The target is a polymer-forming cytoskeletal family protein from Pseudomonadota.

Target sequence: MFVRTAKLPMDSLIGSATRLVGDIVFEGGLRIDGHVRGNVTGDTSQPSYLVLSEHASIEGEVRCTYLLVNGEISGPVHVSELLEIQPKARIIGEVYYKVLEMHGGARVMGQLSYLDGADAILHLAVSEA

Starting minibinder sequence: MKRKIKIARVESDVDPNLLFGVADDGTLLYKYVDEDEWKVFNTENLPLEGSYRIDFDGSEEVQ

Co-folded model of the target and the binder:
């Protein structure tokens, strides 16, 4: 469970007035307040933190270490440590997680599939660019 | 024939009788303690009212 009184360090921000078409590769923390059509991938060599704000959206695949979802994701989601899904969040697609925190009101339209430690490492290693 | 299901540690402030498990293929399942059959979880067939933290760490694993 995340410490709710402390904000995660954010290295990058996509503001609410931005509509991005294209893939994002990021390190550290990324907050998306706008809309992305493309894949959002955190670097696997260190922890990556993605925060998707309430009115924000991603249409594409999401891969990262820690994910906090308040908005909408349409596409497959791979979170290797902790996925937190807030009450207004909507995920349309297959979801892979290690630890799942789900709040009432959240909707996931797709299968929720657990990745144990060994399977999570194998999935990351086999997914070569 | 019996299937292996890894039972989660669940932290919840709502329903202590609700269990979460995971099948061999990673599928998230749920069951009330008084019921016999595990069902596939999704937010349509089991809308959650409170908060649930589902953690399989420290559960028995098949290697």
């Amino acid at each position: 469970m995340f410490v709710r009184t402390a904000k995660l360090p954010m290295d990058s921000l996509i503001g609410s007035a931005t509509r991005l078409v294209g893939d994002i590769v990021f390190e550290g923390g990324l907050r998306i307040d706008g809309h992305v059509r493309g894949n959002v991938t955190g670097d696997t060599s260190q922890p990556s933190y993605l925060v998707l704000s309430e009115h924000a959206s991603i249409e594409g695949e999401v891969r990262c270490t820690y994910l906090l979802v308040n908005g909408e994701i349409s596409g497959p989601v791979h979170v290797s440590e902790l996925l937190e899904i807030q009450p207004k969040a909507r995920i349309i697609g297959e979801v892979y997680y290690k630890v799942l925190e789900m709040h009432g009101g959240a909707r996931v339209m797709g299968q929720l599939s657990y990745l144990d430690g060994a399977d999570a490492i194998l999935h990351l290693a086999v997914s070569e660019a | 024939m019996k299937r292996k299901i890894k039972i989660a540690r669940v932290e919840s402030d709502v329903d202590p009788n609700l269990l979460f498990g995971v099948a061999d293929d990673g599928t998230l399942l749920y069951k009330y303690v008084d019921e016999d059959e595990w069902k596939v979880f999704n937010t349509e067939n089991l809308p959650l009212e409170g908060s649930y933290r589902i953690d399989f760490d420290g559960s028995e694993e098949v290697q």

Every structure and binding outcome here is a prediction from a computer model of the interface, not a measurement.

What does R53H do to the starting binder? Predicted binding is essentially unchanged. Like arginine, histidine at this strand position rests against the target's V99. It adds a hydrogen bond to target E101 with no evident benefit, so the starting design remains the parent.

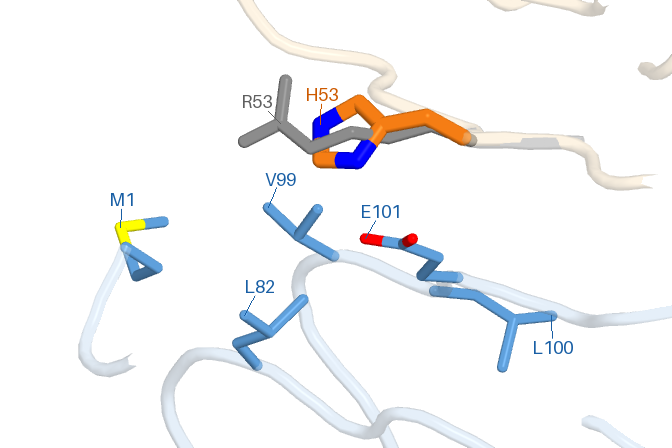
R53H beside target V99, L100 and E101, with the old side chain in gray, the new one in orange and target residues in blue. These views use one predicted model apiece and draw its polar contacts as dashes; only those that persist from model to model count as bonds in the text.

How does K6R+V22S+D24P compare? Predicted binding is improved, and this variant becomes the parent. On the binder's strands, R6 now grazes the target's Y114, while S22 touches that ring more lightly than valine does. Loop position 24 has no steady contact before or after. Proline may stiffen the loop, but no substitution can be credited alone.

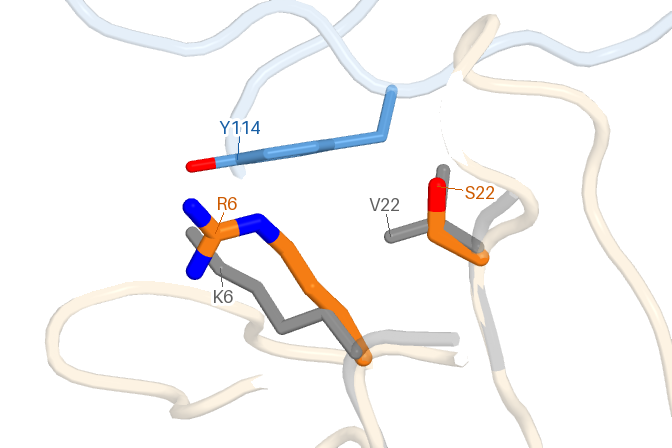
V22S and K6R around target Y114.

What happens with T43V+L48N? The calculation strongly disfavors it and yields no reliable bound structure. In the parent's loops, T43 hydrogen-bonds to the backbone of target V108, and L48 lies against target M102. Valine lacks threonine's hydroxyl and asparagine makes a hydrophobic position polar, so either change could be responsible.

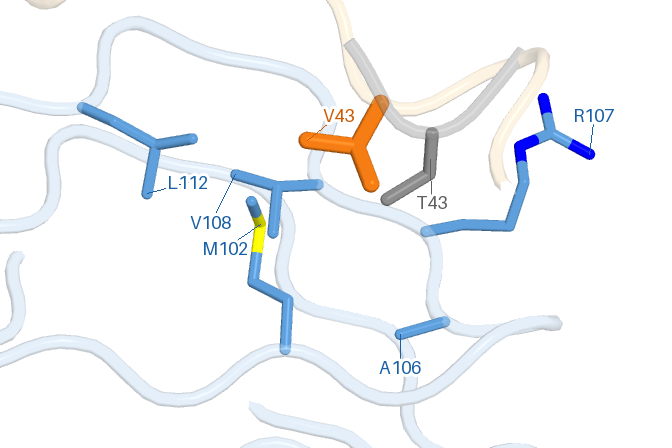
T43V among target M102, R107 and V108.

And L48Y on its own? Predicted binding is reduced. Leucine's contact with target M102 disappears, and tyrosine finds no steady partner, although binder T43 picks up target A106. The larger ring probably fits poorly where leucine sits.

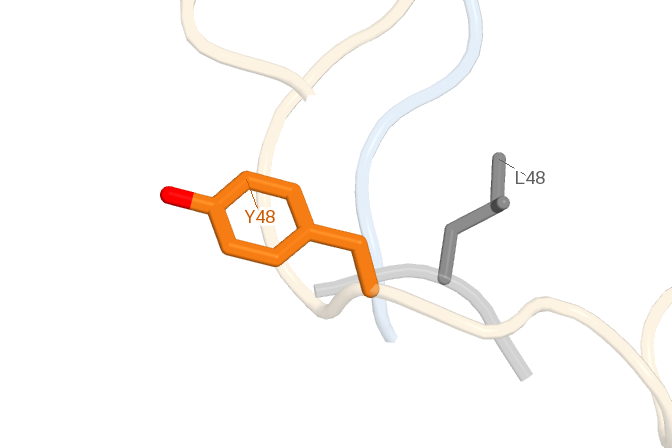
L48Y, with the parent superimposed on the variant's pose.

Where does D13S+Y52F lead? It is disfavored by the calculation. Binder loop position 13 stays out of contact. On its strand, F52 keeps the backbone hydrogen bond with target M102 and now also leans on that residue, as does binder T43, while binder L48 loses it. This rearrangement may cost more than it gains, though the substitutions are not separated.

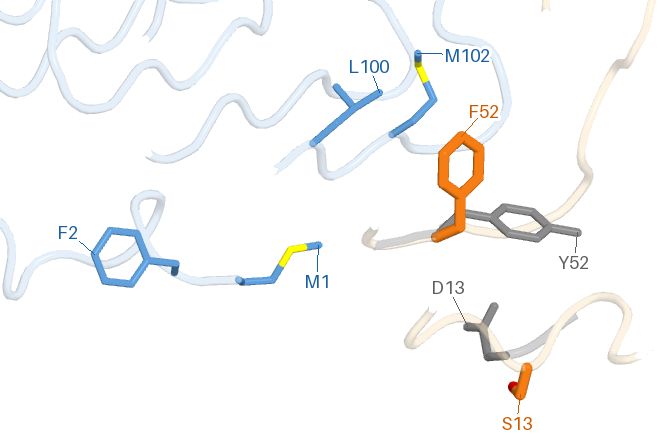
Y52F and D13S, with target F2, L100 and M102.

What is the effect of T43E+D55K+F56M? Predicted binding is reduced. Binder E43 still touches target R107 but lacks threonine's hydrogen bond to target V108, and the salt bridge from binder E44 to R107 is gone. Binder K55 stays against target V99, while M56 keeps target Y114 but gives up Y97. Losses in either loop could explain the result.

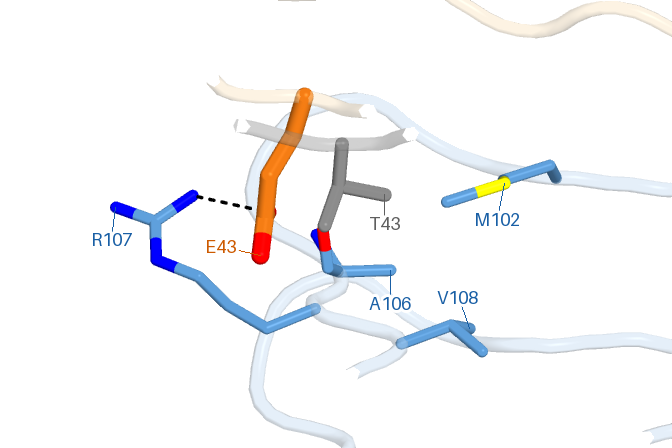
T43E beside target A106, R107 and V108.

How does D13Y+F41I fare? Predicted binding is greatly reduced, and the binder cannot be placed with confidence. The parent's D13 has no steady target contact, whereas its loop residue F41 spans target M102 and L112. Losing that broad hydrophobic ring is the likelier cause, though D13Y may contribute.

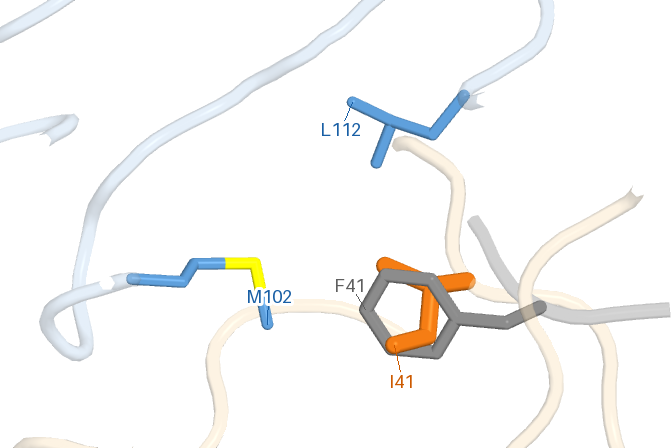
F41I with target M102 and L112.

What about E11S+S12A? The calculation disfavors this variant. Neither position, both on the binder's second strand, holds a steady contact with the target before or after, so the contacts do not explain the result.

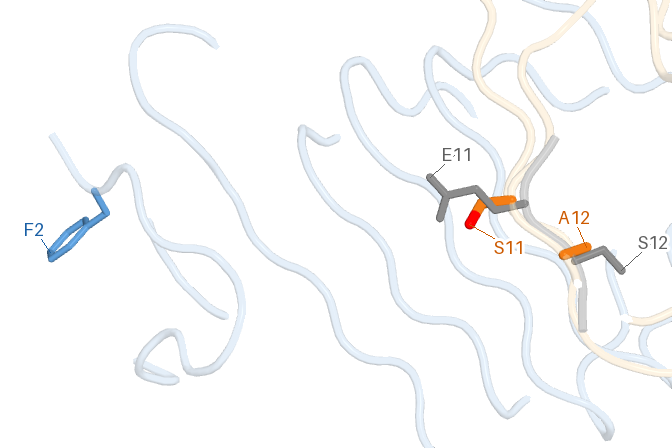
E11S and S12A, shown with target F2.

What comes of V14A+S51M? It is favored by the calculation and becomes the parent. On the binder's fifth strand, serine's hydrogen bond to target H103 gives way to a methionine lying across both E101 and H103. Binder R53 also gains contact with E101, while A14, in a loop, has no steady partner. The longer side chain plausibly covers more target surface, but its effect is not isolated from V14A.

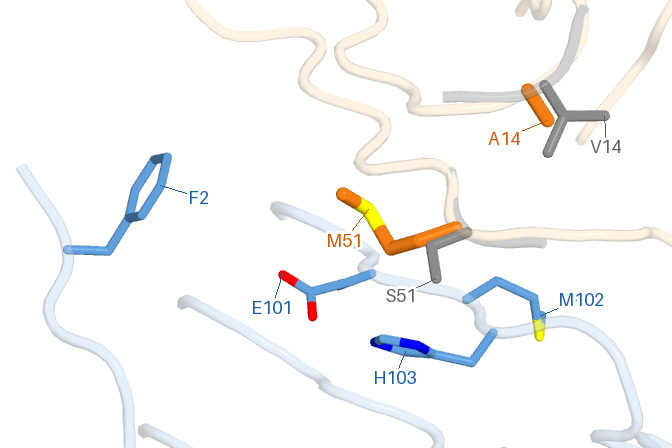
S51M and V14A, with target E101, M102 and H103.

How does the binder respond to I54E? Predicted binding is sharply reduced, with no dependable model of the complex. The parent's I54 pairs its strand backbone with target L100 and nestles against that leucine. Glutamate probably forces a charge into a hydrophobic spot, where shedding its surrounding water is costly.

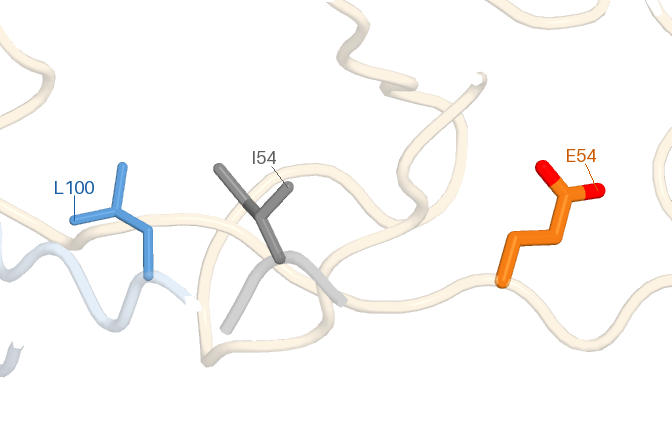
I54E near target L100, with the variant superimposed on the parent's pose.

What does E44D+L48M+D55N bring? Predicted binding is reduced, though much is preserved. Binder D44 keeps the salt bridge to target R107, and M48 still meets target M102. Binder N55 retains target V99 but loses F2. Altered reach and shape may matter, but the contacts single out no cause.

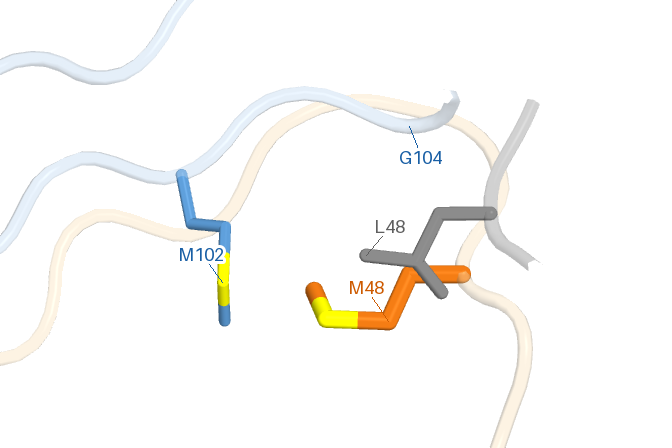
L48M next to target M102 and G104.

And E44Y+Y52Q+F56H? The calculation heavily disfavors it and leaves the binding arrangement uncertain. Tyrosine cannot replace the charge that binder E44 offers target R107, and histidine is more polar than the F56 that rests on target Y97 and Y114. Glutamine could keep position 52's backbone bond to target M102, but has no aromatic ring. Any of these changes may contribute.

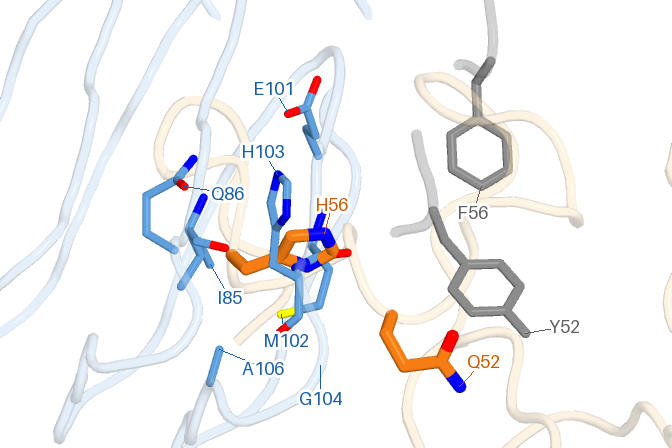
F56H and Y52Q, with the variant overlaid on the parent's pose and target residues including E101, M102 and H103.

How does V40P+L48I+Y52F turn out? Predicted binding is reduced. Binder I48 touches target M102 and now G104, F52 keeps its backbone bond, and P40 sits in a loop without steady contact. Elsewhere, binder S22 loses its packing against target Y114, as does T43 against target V108. A subtle shift in the binder's seating may be responsible.

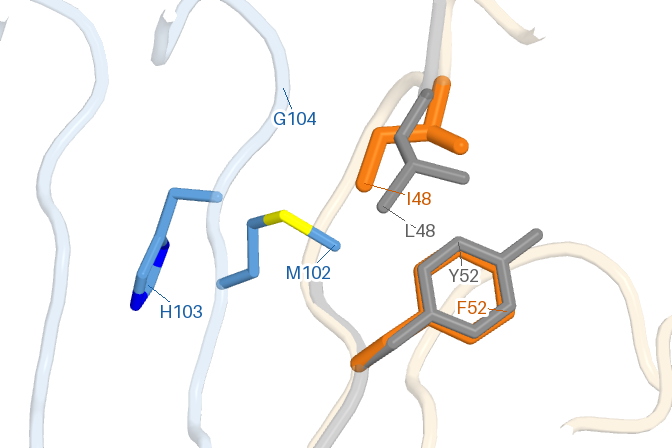
L48I and Y52F beside target M102, H103 and G104.

What follows from R53S+D55E? Predicted binding is greatly reduced. The parent's R53 lies against target F2, V99 and E101 and forms a salt bridge with E101, despite the nearby positive charge of target R4. Serine keeps only F2, while binder E55 keeps V99 and loses F2. Losing the link to E101 may matter, which fits the tolerated R53H, where histidine reaches that glutamate. D55E could share the cost.

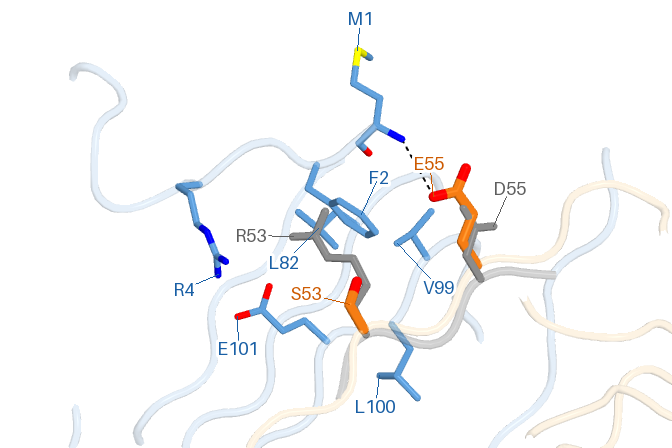
R53S and D55E among target F2, R4, V99 and E101.

What does D55V do alone? Predicted binding is improved, making this variant the parent. Aspartate contacts target F2 and V99, whereas valine only brushes V99. Binder R6 settles against target Y114, and binder R53 leaves V99. Local contacts do not explain the gain. Valine's preference for strands may help, a property weaker in the lysine, asparagine and glutamate tried here alongside other substitutions.

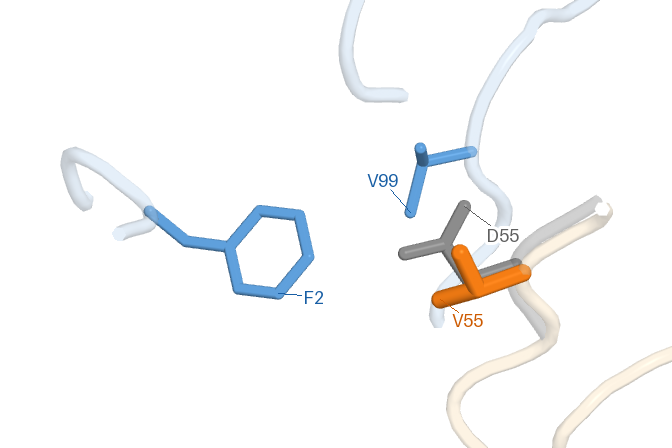
D55V with target F2 and V99.

How is D25L+G26L received? It is strongly disfavored by the calculation, and no trustworthy bound arrangement emerges. The parent's loop residue D25 touches target I121, and G26, on the adjoining strand, forms a backbone hydrogen bond with target Y114. Replacing glycine may crowd or distort that pairing, though D25L is not tested separately.

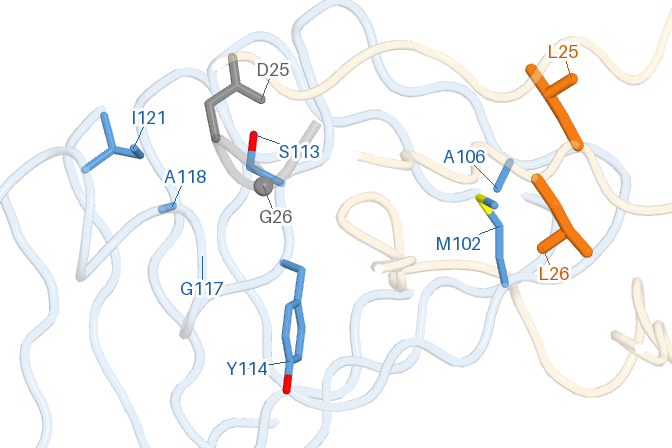
G26L and D25L near target S113, Y114 and I121, with the variant overlaid on the parent's pose.

What results from P24L+T43D+E44Q? Predicted binding is much reduced. Binder D43 gains a salt bridge to target R107 but loses threonine's packing and hydrogen bond with target V108, while Q44 loses R107. Binder L24 skims target D119 instead of G117 and I121. The relocated salt bridge apparently cannot offset the combined changes.

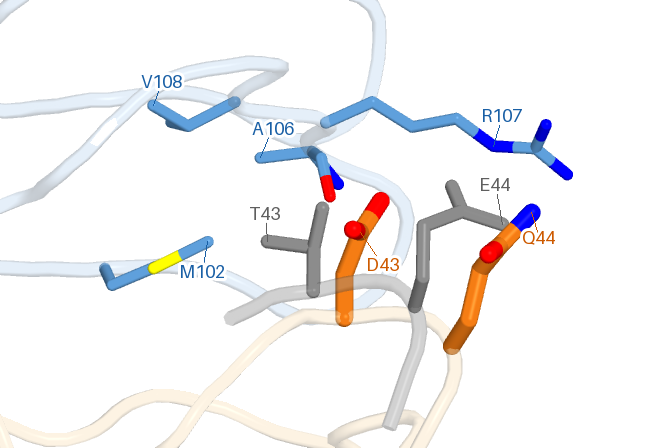
T43D and E44Q beside target A106, R107 and V108.

The best design carries K6R+V14A+V22S+D24P+S51M+D55V. Its interface is confidently modeled, and its predicted binding is greatly improved over the start.

Final sequence: MKRKIRIARVESDADPNLLFGSAPDGTLLYKYVDEDEWKVFNTENLPLEGMYRIVFDGSEEVQ

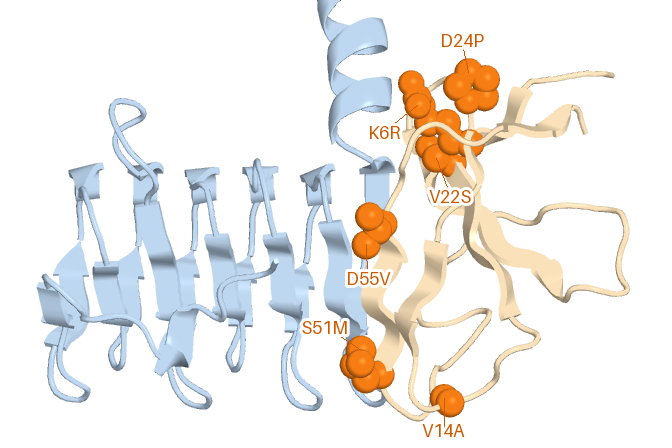
The final complex, with the target in pale blue, the binder in pale orange and side chains that differ from the start as orange spheres.

For this target, the predictions favor a binder that pairs its backbone along two stretches: binder G26 and L28 with target Y114 and L112, and binder G50, Y52 and I54 with target G104, M102 and L100. Hydrophobic side chains support that pairing, with binder F41 on target M102 and L112, L48 on M102, I54 on L100, and F56 on Y114. The favored polar contacts join binder T43 to the target's V108 backbone, acidic E44 to target R107, and basic R53 to target E101. Valine is favored at binder position 55, while M51 with A14, and R6 with S22 and P24, are supported only as groups.

The clearest things the predictions disfavor in the binder are glutamate at position 54 and tyrosine at 48. Less directly, the combined variants argue against replacing G26 or T43, shortening R53 to serine, or removing the phenylalanines at 41 and 56.